# Shaping a nanobody against a Leptospira sulfur carrier

An arginine on a helix, long, flexible and positively charged, is the landmark of this site on the molybdopterin synthase sulfur carrier subunit from Leptospira wolffii.

The target: MNIELYCFAAMKDYFPARDSLSLEKVETVADLRNHLAVLKPDSSDLLRLCRFAINHTIVADEVKLFDGATVAVLPPSSGG

The starting nanobody: QVQLQESGGGLVQAGGSLRLSCAASGISISTGLLAWYRQTPGKQRERIAIISNTGLTNYVDSVKGRFTISRDDAKNTMYLQMNSLIPEDTAVYYCNLNNILGPGGEDFWGRGTQVTVSS

Predicted structure:
């Protein structure tokens, strides 16, 4: 399965702002979160706080990925 | 109730090997991110190995090539094979399970097992 990964804000300290990933055995957003945490273990604390979006819609971790999905990794923003 | 129990620690001579086990109860490890940490007195706990639910692994440089993390989801157990041990590996070793179900997932820790490597 291939996806387009977009990383925002502090996640760009660990991953490129845009990257194409070829994934095997990764089915859900939760699987992707765990996959990224292993690729860059120092990002795992930040990843635990991130929300994920598929095609501009925030999704829960149990949601399945699909080939060609556009996935955004959205760390928490500080707000007022 | 969730429990993680390490075993397999002990005293070993430099150059020797140990295999640590971490058995989980009250939770399945099959969807979890699993890690081994170690801590020496006066220092912060250090993550040394990590394994995803799909089997992808990563290691810190100080153990890479000597230690191997693995998981057996059917036995609800993860392992750390430690080879070519050196005195600097002396520490308390902790297993860690992160059961991520979205932001703020739950961390579970074992109580630790002592590994002592004599020169």
């Amino acid at each position: 399965m291939n996806i387009e990964l977009y990383c925002f804000a502090a996640m760009k300290d660990y991953f490129p702002a845009r990257d194409s990933l070829s994934l095997e055995k990764v089915e859900t957003v939760a699987d992707l979160r765990n996959h990224l945490a292993v690729l860059k273990p120092d990002s795992s604390d930040l990843l635990r706080l991130c929300r994920f979006a598929i095609n501009h819609t925030i999704v829960a971790d149990e949601v399945k990925l699909f080939d060609g999905a556009t996935v955004a990794v959205l760390p928490p923003s500080s707000g007022g | 109730q969730v429990q993680l129990q390490e075993s397999g620690g002990g005293l070993v001579q430099a150059g020797g090997s140990l295999r640590l086990s971490c058995a989980a109860s009250g939770i399945s490890i099959s969807t979890g991110l699993l890690a081994w940490y170690r801590q020496t007195p006066g220092k912060q706990r250090e993550r040394i190995a990590i394994i995803s639910n799909t089997g992808l692994t990563n290691y810190v440089d100080s153990v890479k090539g000597r230690f191997t993390i693995s998981r057996d989801d059917a036995k609800n157990t993860m392992y750390l094979q430690m080879n070519s041990l050196i005195p600097e590996d002396t520490a308390v070793y902790y297993c860690n399970l992160n059961n991520i179900l979205g932001p703020g997932g739950e961390d579970f820790w074992g109580r630790g097992t002592q590994v002592t490597v004599s020169s």

Every structure and outcome here is computed rather than measured. Numbering runs sequentially along each chain, with no antibody scheme.

That arginine is the target's Arg48, which starts out in a salt bridge with Asp107 in the binder's CDR3. CDR2 lies over the target's Asn34, Val38 and Pro41. Each mutant is built on the running best and compared with it.

## 1. S52T+T57V

Q: Would dropping S52T+T57V mean missing a better binder?

A: No, predicted binding declines. In CDR2, Ser52 sits against the target's Asn34 and Val38, while Thr57 only grazes Val38. The mutant cannot be placed reliably. A branched threonine may crowd the serine's spot, but either change could be responsible.

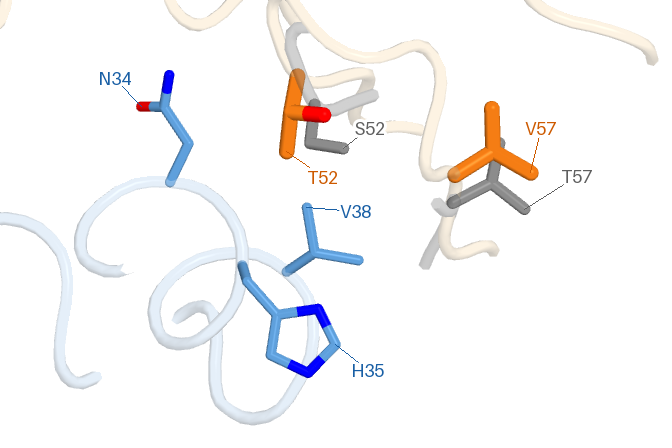
S52T+T57V near the target's Asn34, His35 and Val38, with old side chains gray, new ones orange and target residues blue. Only one of the repeated predictions is pictured each time, with dashes for its possible hydrogen bonds; the text counts only contacts that most of the models share.

## 2. N99D

Q: Would N99D hurt the binder's grip?

A: No, predicted binding holds about steady. Neither asparagine nor aspartate at this CDR3 position keeps a lasting contact, though the binder's Ile50 loses its packing on the target's Pro41. The starting design stays.

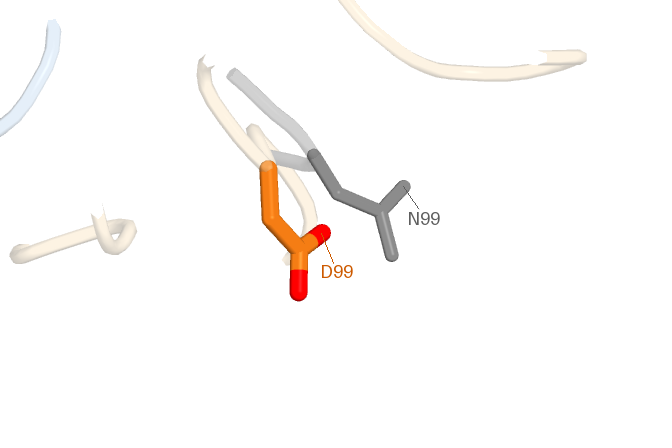
N99D, with no target residue close enough to draw.

## 3. N99D+L101N

Q: Is N99D+L101N affinity-maturing?

A: Yes, predicted affinity rises, making this the running best. CDR3's Leu101 only brushed the target's Asp61. Asn101 nestles against the target's Ala30 and hydrogen-bonds to its backbone and to Arg33. Contacts elsewhere shift both ways. Since N99D alone is neutral, the gain probably comes from putting an amide among these polar partners.

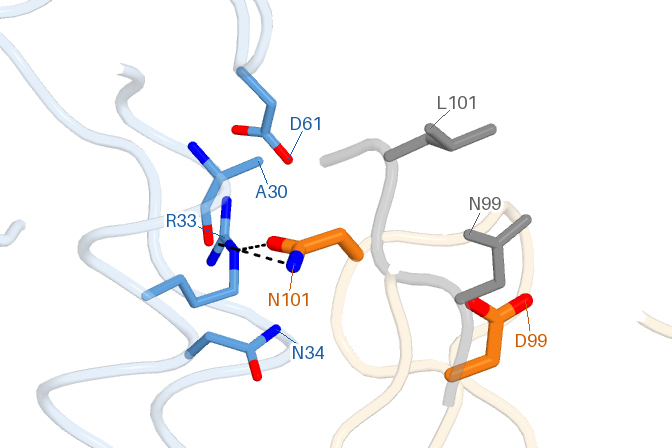
N99D+L101N with the target's Ala30, Arg33, Asn34 and Asp61.

## 4. N98D

Q: Is N98D a favourable change?

A: No, it is predicted to be unfavourable. The hydrogen bond from CDR3's Asn98 to the target's Arg48 becomes a salt bridge, while the binder's Thr54 slips off the target's Asp31. With the binder's Asp107 already serving that arginine, another charge may not repay the cost of shedding its water.

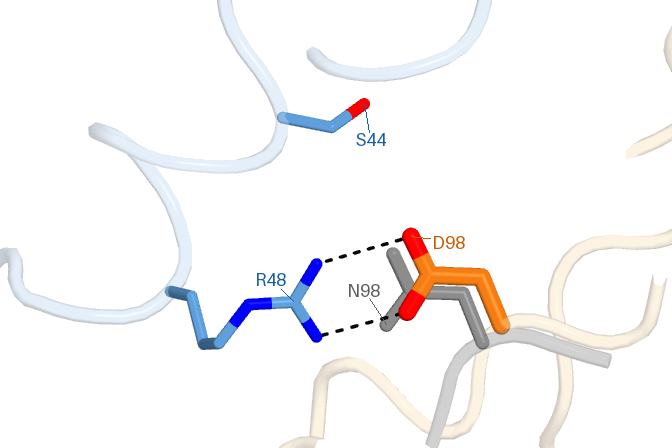
N98D beside the target's Ser44 and Arg48.

## 5. N58L+N101L

Q: Would we miss a better binder by skipping N58L+N101L?

A: No, predicted binding falls sharply, and no dependable pose emerges. CDR2's Asn58 hydrogen-bonds to the backbone of the target's Val38, and Asn101 to the target's Ala30 and Arg33. Leucine side chains can make none of these bonds, so the pair plausibly removes two anchors at once.

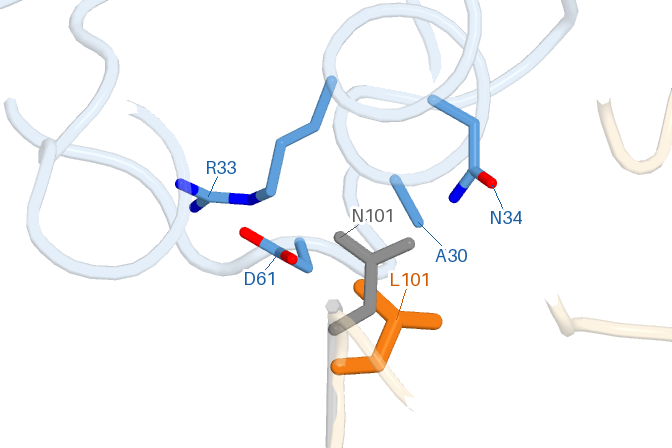
The N101L change with the target's Ala30, Arg33, Asn34 and Asp61.

## 6. S52Y+D107P

Q: Does S52Y+D107P loosen the binder's hold?

A: Yes, drastically in the prediction, which leaves the binding position uncertain. Tyrosine brings a large ring to where little Ser52 meets the target's Asn34 and Val38. Proline removes the charge Asp107 offers the target's Arg48. Either could be costly.

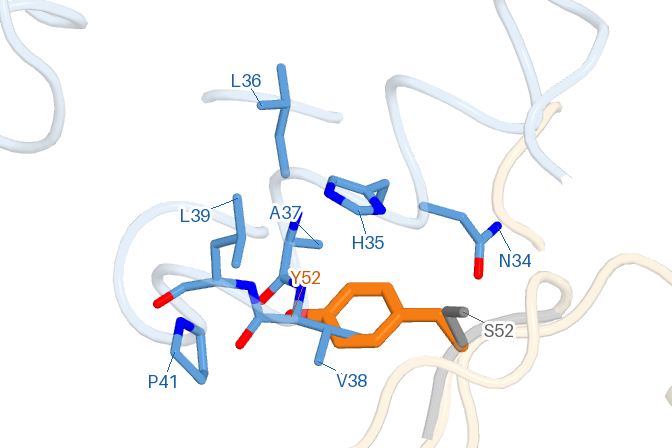
S52Y laid onto the earlier design's pose, along the target's Asn34 to Leu39 and Pro41.

## 7. G32P+N53T

Q: Would G32P+N53T mature affinity?

A: No, it erodes predicted affinity. Proline in CDR1 skims the target's Asn34, as glycine did. Thr53 in CDR2 keeps the asparagine's hydrogen bonds to the target's Asp31 and Asn34, and its packing on Asn34. The contacts don't explain the loss.

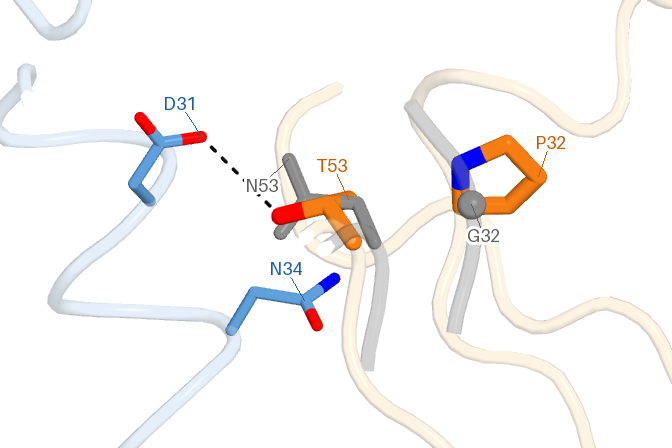
G32P+N53T near the target's Asp31 and Asn34.

## 8. T57F+G105S

Q: Could you say whether T57F+G105S favours binding?

A: It is predicted to be strongly unfavourable, with no trustworthy arrangement of the complex. Thr57 hardly reaches the target's Val38, while CDR3's Gly105 bonds through its backbone to the target's Arg48. That bond may need glycine's flexibility, though the bulky phenylalanine could equally be at fault.

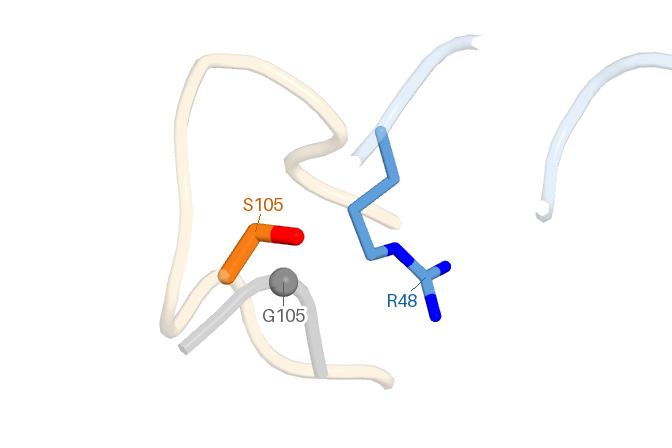
The G105S change beside the target's Arg48.

## 9. I100T+G104A

Q: Would leaving out I100T+G104A cost us a better binder?

A: No, modelled binding declines. CDR3's Ile100 rests on the target's Arg33, Ser44 and Arg48, whereas threonine makes only glancing contacts. The binder's Asn101 also loses its Ala30 packing and Arg33 bond. Position 104 stays marginal, so lost hydrophobic bulk at 100 is the likelier cause, though it isn't tested alone.

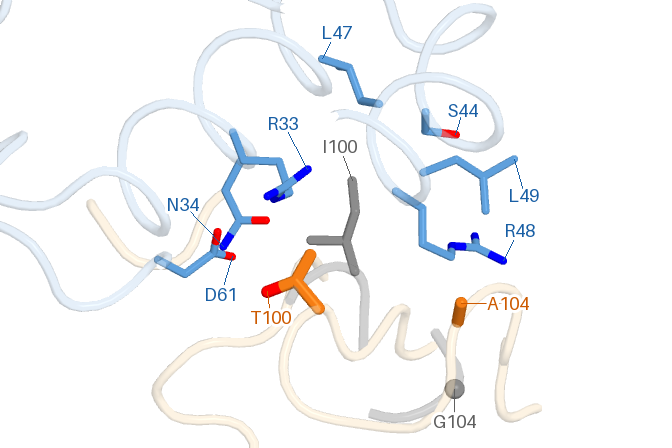
I100T+G104A with target residues including Arg33, Ser44, Leu47 and Arg48.

## 10. G102D

Q: Would G102D weaken the grip on the target?

A: No, the predicted grip improves, and the change joins the running best. CDR3's Gly102 had no lasting contact. Now the binder's Asp102 and Asp99 both hydrogen-bond to the target's Arg48 through their backbones. No new salt bridge appears, so the aspartate may work by settling the loop's shape.

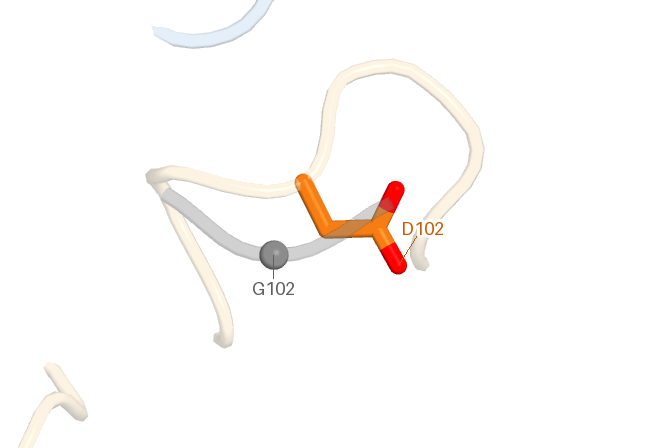
G102D, with no target residue within drawing range.

## 11. L33I+I50S

Q: Does L33I+I50S count as affinity maturation?

A: No, predicted affinity drops steeply, and the docking becomes unreliable. CDR1's Leu33 leans on the target's Ala37, and CDR2's Ile50 covers the target's Val38 and Pro41. A small, polar serine would suit that greasy patch poorly, but the reshaped side chain at 33 may contribute too.

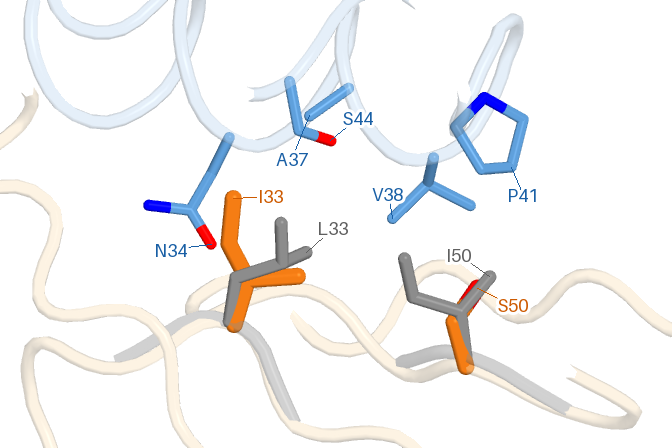
L33I+I50S laid onto the earlier design's pose, near the target's Ala37, Val38 and Pro41.

## 12. G32L

Q: Is G32L good for binding?

A: Yes, the prediction is favourable, and it is carried forward. Leucine, like glycine, only grazes the target's Asn34, but the binder's Ile100 now packs against that residue. The benefit looks indirect, perhaps from a steadier CDR1.

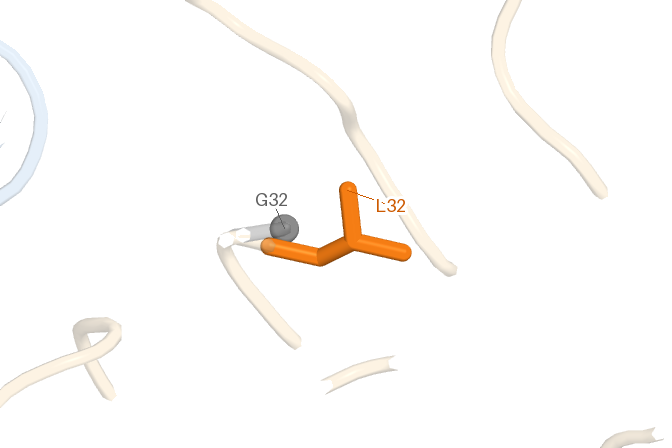
G32L, with no target residue near enough to show.

## 13. N53S

Q: If we drop N53S, do we miss a better binder?

A: No, predicted binding weakens. The binder's Ser53 keeps the same kinds of contact with the target's Asp31 and Asn34, so these offer no explanation. Asparagine's longer reach may give better geometry, which would also fit the threonine mutant.

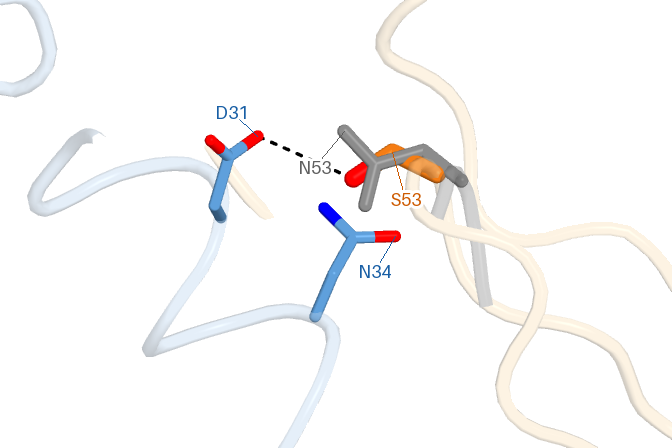
N53S beside the target's Asp31 and Asn34.

## 14. S52T+N53S

Q: Would S52T+N53S hurt the binder's hold?

A: Yes, severely in the model, and no convincing pose is found. N53S alone does less harm, which points to Thr52 for the extra damage. Its added methyl may not fit against the target's Asn34 and Val38.

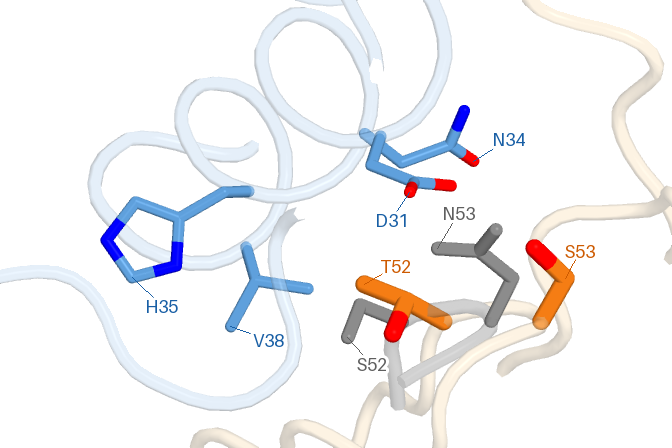
S52T+N53S with the target's Asp31, Asn34, His35 and Val38.

## 15. S52N+T57G

Q: Is S52N+T57G an affinity-maturing pair?

A: No, it greatly erodes predicted affinity. Both positions keep their contacts, but their neighbours suffer. The binder's Ile50 leaves the target's Val38, Asn53 loses its backbone bond to the target's Asn34, and Thr54 leaves the target's Asp31. Extra bulk at 52 or a floppier backbone at 57 could be displacing CDR2.

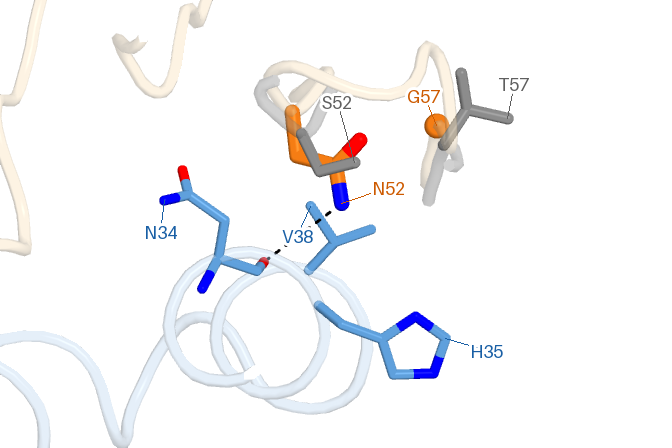
S52N+T57G near the target's Asn34, His35 and Val38.

## 16. L33V+G104D

Q: Does L33V+G104D favour binding?

A: Yes, predicted binding improves, and both changes are kept. Leu33 touches the target only lightly in the running best, whereas the shorter Val33 packs on the target's Asn34 and Val38. The binder's Thr31 gains a backbone bond to Asn34, Asn53 trades its backbone bond and packing there for a side-chain bond, and Ile100 loses its Asn34 packing. Position 104 has no steady contact before or after. A snugger CDR1 is a plausible reason, but neither change is tested alone.

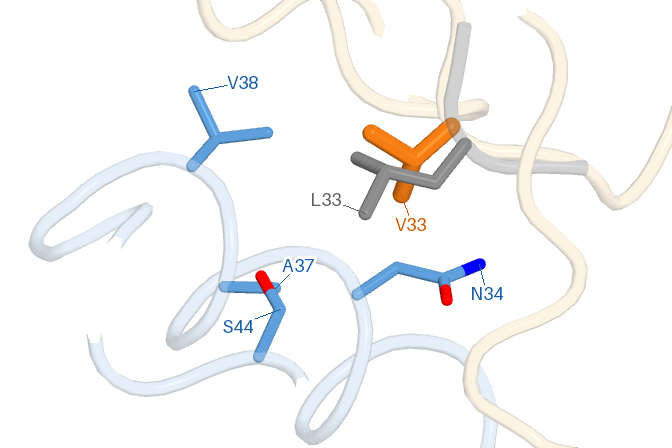
The L33V change with the target's Asn34, Ala37, Val38 and Ser44.

## What this target wants

The best design overall carries G32L+L33V+N99D+L101N+G102D+G104D. It has a confidently modelled interface and is predicted to bind far better than the start.

Its sequence: QVQLQESGGGLVQAGGSLRLSCAASGISISTLVLAWYRQTPGKQRERIAIISNTGLTNYVDSVKGRFTISRDDAKNTMYLQMNSLIPEDTAVYYCNLNDINDPDGEDFWGRGTQVTVSS

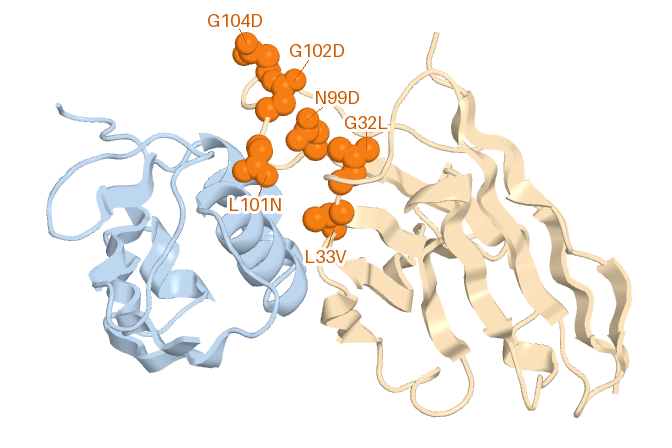
The final complex, target pale blue and binder pale orange, with side chains that differ from the start as orange spheres.

The predictions favour hydrophobic cover for the target's Val38 and its neighbours, supplied by the binder's Val33, Ile50 and Leu56. The binder's Ile100 does similar work on the target's Arg33, Ala37 and Leu47. Position 52 appears to need a small serine, and leucine at 32 seems to help indirectly.

Around that packing, they favour asparagines at binder positions 53, 58 and 101, bonding to the target's Asp31 and Asn34, the Val38 backbone, and Ala30 and Arg33, respectively. The target's Arg48 takes a salt bridge from Asp107, a hydrogen bond from Asn98, and backbone bonds from Asp99, Asp102 and Gly105. The binder's framework Arg47 pairs with the target's Asp42.

They argue against a charge at binder position 98 and a shorter side chain at 53. Enlarging 52, putting small polar residues at 50 or 100, and replacing Asn58, Gly105 or Asp107 also look risky, though that evidence comes from paired changes.